Engineer: The target is the DUF2835 family protein from Alteromonadaceae, and the binder is a minibinder.
Target sequence: MSQTYFFSLDVSIQECEQLYTGLHHTVTATAHNGLRVQLPSANLRKFIKPNGIKGVFCMIVDSHNKIQSFQQVK
Starting binder sequence: GPPLGSLVPPSDEERVEEYRRDPERARRRFELMIRFMDENGLYADPDESEEEAALRAALVDRAAERLVRAEE

Analyst: Everything reported here is a computed shift in binding, not one observed at the bench, and the structures are computed as well.

Engineer: Trial 1 is R29E, made on the starting sequence. Arg29 sits on the binder's helix 2, where it hydrogen-bonds to the target's Tyr20 and lies against it. What would you expect R29E to do to the strength of binding, if anything?

Analyst: Probably weaken it, and by a large margin in the predictions. The parent sequence stays as it is. The model doesn't settle on a placement for the variant, so there are no new contacts to read. The likely problem is the swap of a positive charge for a negative one.

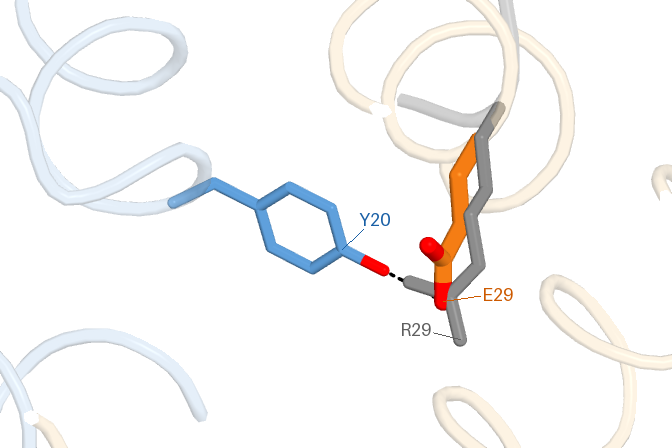
Close-up of R29E, with the old side chain in gray, the new one in orange and the target's Tyr20 in blue. Each close-up shows one of several predicted models, with close polar atoms joined by dashes; the text follows the consensus of the predictions, so the two can differ.

Engineer: Trial 2 is D61H, on helix 3 of the binder. Asp61 hydrogen-bonds to the target's Tyr20. Compared with the parent sequence, does the D61H version have improved binding to the target?

Analyst: Yes, predicted binding improves, and D61H is carried forward. His61 keeps the hydrogen bond to Tyr20 and also rests against it. Elsewhere, the binder's Arg15 now lies against Tyr20 and Thr21, and the backbones of binder Val16 and target Thr21 hydrogen-bond. In exchange, Asp12 loses its hydrogen bond to the target's Ser41, and Arg56 loses its bond to the backbone of Lys46. One plausible reason for the gain is that this spot is better off without the acid's negative charge.

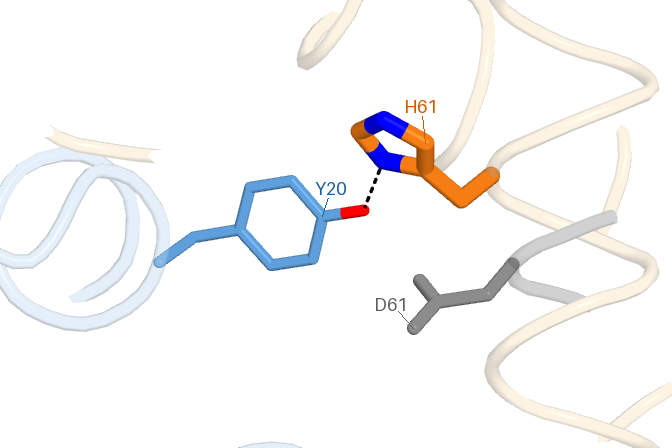
Close-up of D61H beside the target's Tyr20.

Engineer: Trial 3 is R15H, on helix 1. The side chain of Arg15 hydrogen-bonds to the backbone of the target's Tyr20 and packs against Tyr20, Thr21 and Arg45, even though Arg45 carries the same charge. Is binding better after R15H, or not?

Analyst: Not better; it's far worse by prediction, so Arg15 stays. The variant has no reliable modelled placement. Histidine is shorter than arginine, and probably can't replace all that the longer side chain does here.

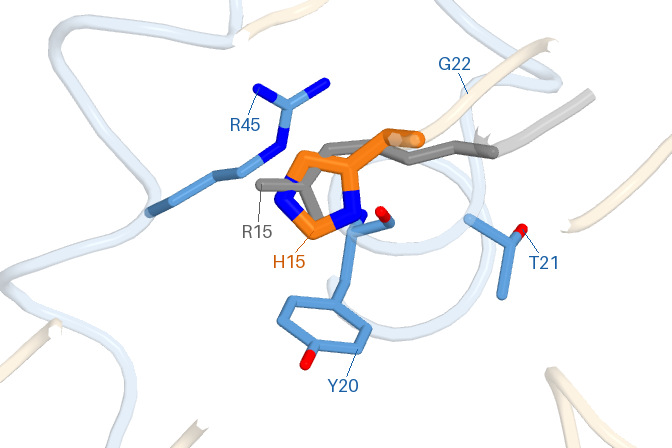
Close-up of R15H with the target's Tyr20, Thr21, Gly22 and Arg45.

Engineer: Trial 4 is A44Q, in the loop between helices 2 and 3. Ala44 is a small residue resting on the target's Lys46 and Phe47. Does A44Q make this a weaker binder of the target?

Analyst: Yes, a weaker binder, according to the model, and the replacement is dropped. Gln44 still touches Phe47 but no longer Lys46. Farther away, Arg15 loses its contact with Tyr20, and Asp38 loses its contact with the target's Pro50. The bulkier, polar side chain may simply fit less well than alanine.

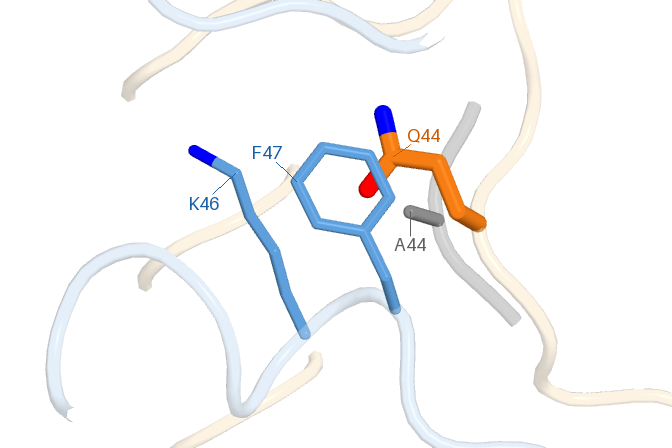
Close-up of A44Q with the target's Lys46 and Phe47.

Engineer: Trial 5 is R15D. It returns to Arg15, with its bond to the backbone of Tyr20 and its packing on Tyr20, Thr21 and Arg45. An acid here would face Arg45 with the opposite charge. Is the R15D variant better, worse, or the same as the parent sequence for binding the target?

Analyst: Worse, and the predicted drop is large. Arg15 is kept. Again the model gives no dependable placement, so the contacts can't explain the result directly. The appeal of an opposite charge near Arg45 apparently doesn't make up for losing arginine's long side chain.

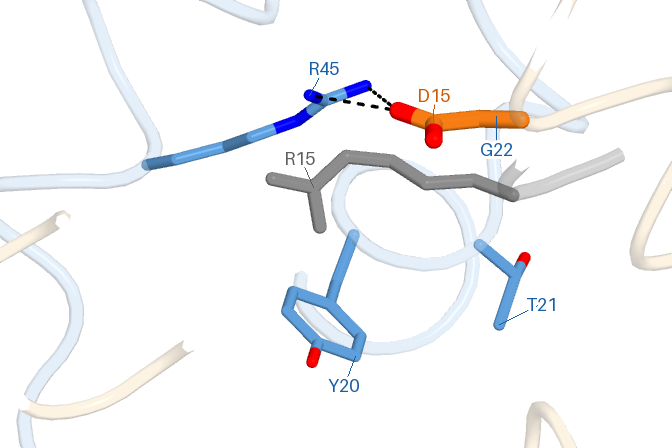
Close-up of R15D with the target's Tyr20, Thr21, Gly22 and Arg45.

Engineer: Trial 6 is R15E. Glutamate is also acidic, but longer than aspartate, and it would replace the same Arg15 contacts with Tyr20, Thr21 and Arg45. What would you expect R15E to do to binding strength?

Analyst: Probably weaken it, again by a wide margin in the predictions, so the parent sequence is unchanged. No trustworthy placement emerges here either. The extra length over aspartate doesn't rescue the acid; glutamate is still shorter than arginine and carries the opposite charge.

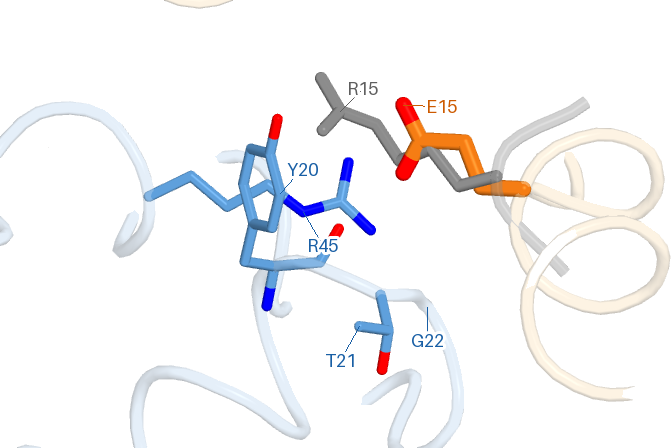
Close-up of R15E with the target's Tyr20, Thr21, Gly22 and Arg45.

Engineer: Trial 7 is D38Q, on helix 2. Asp38 lies against the target's Pro50. Compared with the parent sequence, does the D38Q version bind better?

Analyst: Yes, binding is predicted to improve, and D38Q joins D61H in the parent sequence. Gln38 keeps the contact with Pro50, while the binder's Ile34 gains one with the target's Ile13. A longer, uncharged side chain may suit the surface of a proline better than a short acid does.

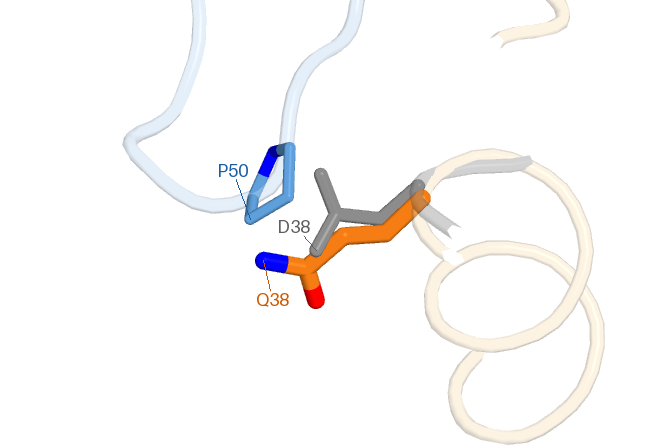
Close-up of D38Q beside the target's Pro50.

Engineer: Trial 8 is R15V. Arg15 still bonds to the backbone of Tyr20 and packs on Tyr20, Thr21 and Arg45. Valine would remove the charge altogether. Is binding better after R15V, or not?

Analyst: Not better; the model ranks it far worse, and Arg15 remains. This time there is a placement to examine. Val15 still touches Thr21 and Arg45, but the bond to the backbone of Tyr20 is gone, as is the backbone bond between Val16 and Thr21. There are gains elsewhere: Arg29 hydrogen-bonds to Tyr20, and the binder's Glu50 bonds to Ser69 and to the backbone of Phe70. They don't offset the loss. Valine's side chain can't hydrogen-bond, which probably matters here.

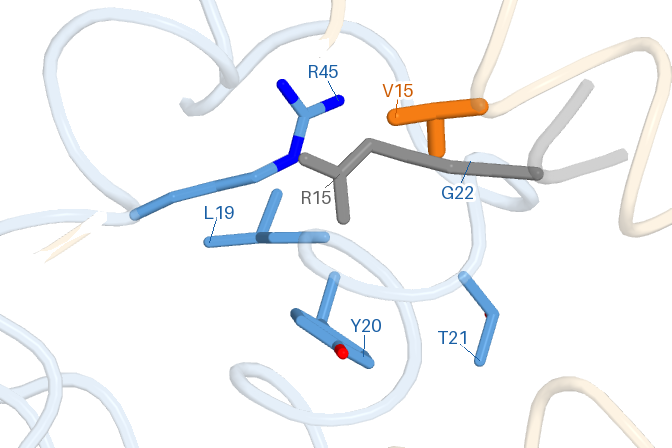
Close-up of R15V with the target's Leu19, Tyr20, Thr21, Gly22 and Arg45.

Engineer: Trial 9 is R29K, on helix 2. In the current parent sequence, Arg29 has no steady contact with the target. Does R29K make this a weaker binder?

Analyst: Not weaker, just about equivalent in the predictions, so Arg29 is retained. Lys29 has no steady contact either, and the only listed change is that the binder's Tyr43 loses its touch on Pro50. Lysine keeps the positive charge, which may be why little changes.

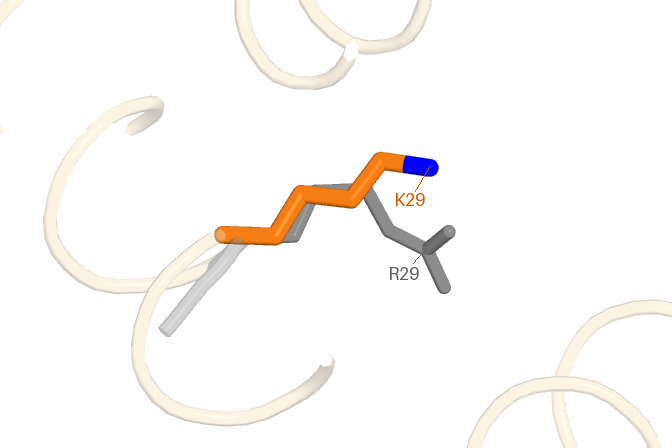
Close-up of R29K, where no target residue is close enough to be drawn.

Engineer: Trial 10 is P46Q, in the loop leading into helix 3. Pro46 makes no steady contact with the target. Is the P46Q variant better, worse, or the same as the parent sequence?

Analyst: Worse, by prediction, and Pro46 stays. Gln46 only grazes the target's Gln71 and Gln72. Other contacts reshuffle: Asp12 reaches Gly22, Val16 reaches Leu23, and Tyr19 hydrogen-bonds to Glu17. Meanwhile Tyr19 loses Leu23, Phe30 loses Ile48, and His61 no longer rests on Tyr20. That mixture doesn't settle the cause, though losing proline's stiffness in the loop is one possibility.

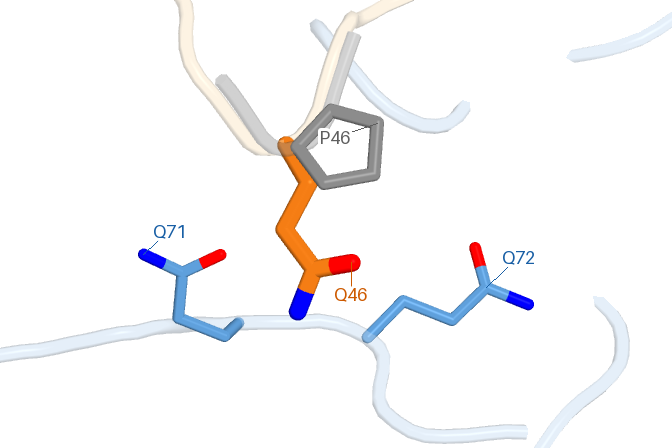
Close-up of P46Q with the target's Gln71 and Gln72.

Engineer: Trial 11 is A44K, back in the loop where Ala44 rests on the target's Lys46 and Phe47. What would you expect A44K to do to the strength of binding?

Analyst: Probably weaken it, with a large predicted loss, so alanine is kept. Lys44 touches the same two target residues, so the contacts alone don't explain the fall. A plausible cause is a second positive charge placed beside Lys46, on top of the added bulk.

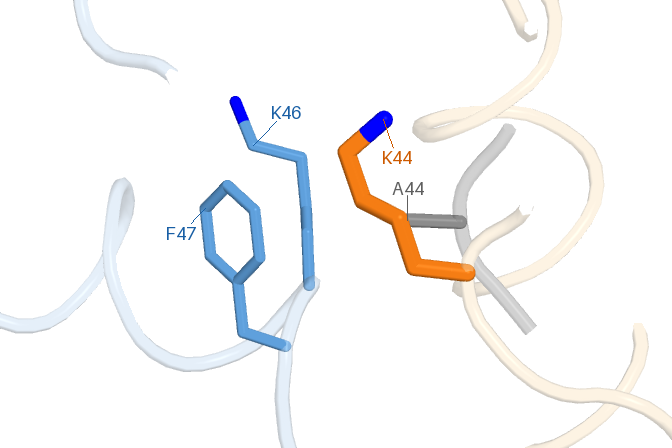
Close-up of A44K with the target's Lys46 and Phe47.

Engineer: Trial 12 is H61I, on helix 3. His61, which came in with D61H, hydrogen-bonds to the target's Tyr20 and packs against it. Compared with the parent sequence, does the H61I version improve binding?

Analyst: No, predicted binding is about on a par, and His61 stays. Ile61 makes only a slight contact with Tyr20, and the hydrogen bond is gone. So histidine's own contacts may not be essential; both side chains lack the full negative charge of the original aspartate.

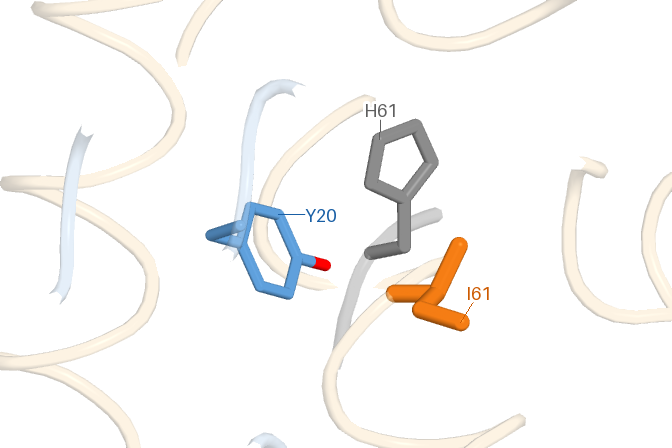
Close-up of H61I beside the target's Tyr20.

Engineer: Trial 13 is D12H, on helix 1. Asp12 forms a salt bridge with the target's Arg45. Is binding better after D12H, or not?

Analyst: Not better; it's far worse in the model, and Asp12 is retained. The variant has no reliable placement of its own. The likeliest loss is the negative charge that pairs with Arg45.

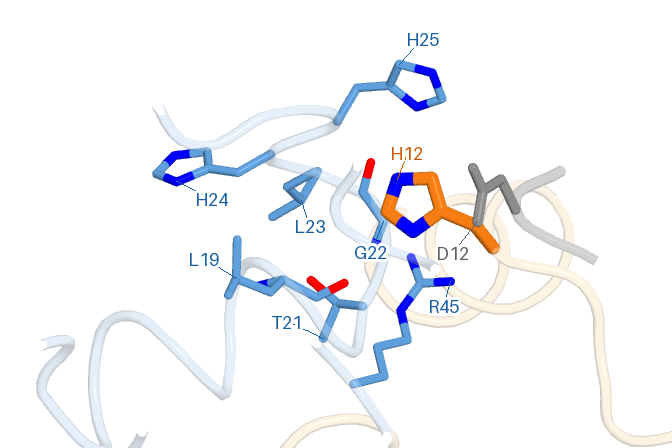
Close-up of D12H, laid onto the earlier design's pose, with the target's Leu19, Thr21, Gly22, Leu23, His24, His25 and Arg45.

Engineer: Trial 14 is I34T, on helix 2. Ile34 packs against the target's Ile13 and Pro50. Does I34T make this a weaker binder of the target?

Analyst: Yes, a much weaker binder, as predicted, so Ile34 remains. Thr34 has only marginal contact with Ile48 and Pro50, and the contact with Ile13 disappears. Threonine is smaller and more polar than isoleucine, a poor trade against these greasy neighbors.

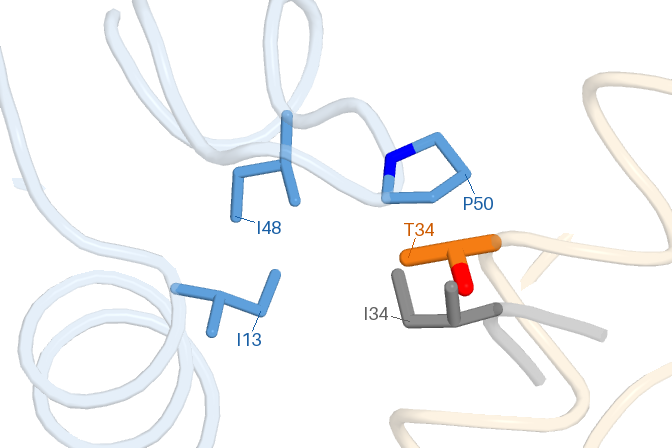
Close-up of I34T with the target's Ile13, Ile48 and Pro50.

Engineer: Trial 15 is R15D once more, now in a parent sequence that also carries D38Q. Arg15 has the same contacts as before: the backbone of Tyr20, plus packing on Tyr20, Thr21 and Arg45. Is this variant better, worse, or the same?

Analyst: Worse, again by a large predicted margin, and Arg15 is kept. There is still no clear placement. The changed background doesn't make aspartate acceptable, which fits the idea that arginine's long side chain is needed here.

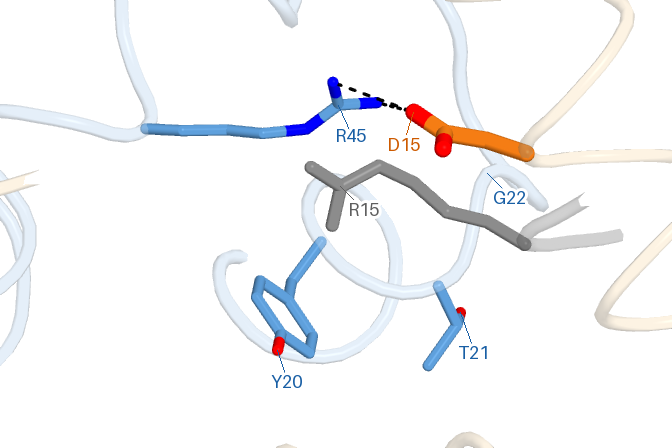
Close-up of R15D in the later parent sequence, with the target's Tyr20, Thr21, Gly22 and Arg45.

Engineer: Trial 16 is M33Y, on helix 2. Met33 packs against the target's Tyr20. What would you expect M33Y to do to binding strength, if anything?

Analyst: Probably strengthen it, so M33Y is carried forward. Tyr33 still packs on Tyr20. Asp12 gains a contact with the target's His25, and Glu50 now touches Lys46 and bonds to the backbone of Phe70, while Arg15 loses its contact with Tyr20. An aromatic ring may suit a tyrosine neighbor better than methionine's flexible chain.

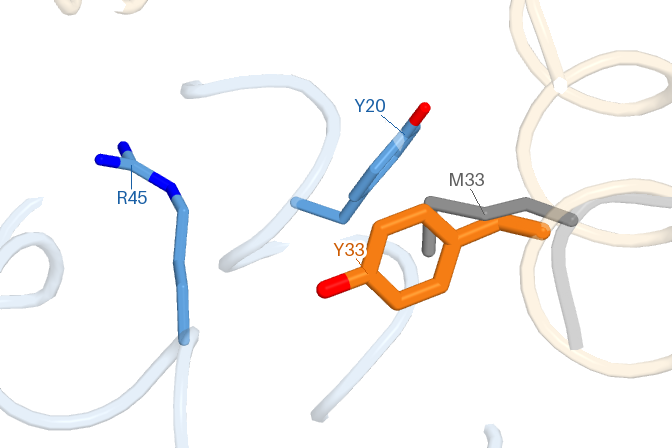
Close-up of M33Y with the target's Tyr20 and Arg45.

Engineer: Which sequence is the overall best, then?

Analyst: The one carrying D61H, D38Q and M33Y together, which is predicted to bind far better than the start.
Final binder sequence: GPPLGSLVPPSDEERVEEYRRDPERARRRFELYIRFMQENGLYADPDESEEEAALRAALVHRAAERLVRAEE

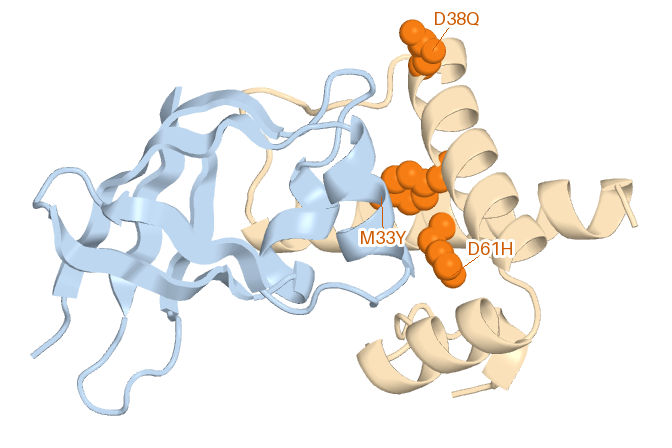
The whole final complex, with the target in pale blue, the binder in pale orange and the side chains that differ from the start as orange spheres.

Engineer: What does this target want from a binder?

Analyst: On helix 1, the predictions favor an acid at position 12, paired with the target's Arg45, and arginine at 15, bonded to the backbone of Tyr20. Histidine fails at both positions, and aspartate, glutamate and valine also fail at 15. Opposite charge to Arg45 is therefore not enough at 15.

On helix 2, position 34 needs a greasy side chain against Ile13 and Pro50; threonine is too small and polar. Position 33 favors an aromatic ring on Tyr20, and 38 favors uncharged glutamine over aspartate beside Pro50. Position 29 accepts arginine or lysine but not glutamate, so positive charge seems to matter more than any exact contact. Phe30, packed among Ile13, Cys16, Glu17, Tyr20 and Ile48, looks central too, but no replacement tests it.

In the loop, keep 44 small: glutamine costs binding there and lysine costs more. Keep proline at 46, though the reason is unclear. On helix 3, position 61 prefers histidine to aspartate, and isoleucine does about as well as histidine. Glu50, near Lys46, Ser69 and Phe70, is worth keeping as a reasonable but untested guess.

Above all, avoid shortening Arg15, removing the acid at 12, or putting polar side chains where the target is greasy. All of this is what the predictions favor; whether any of these designs really binds remains unknown.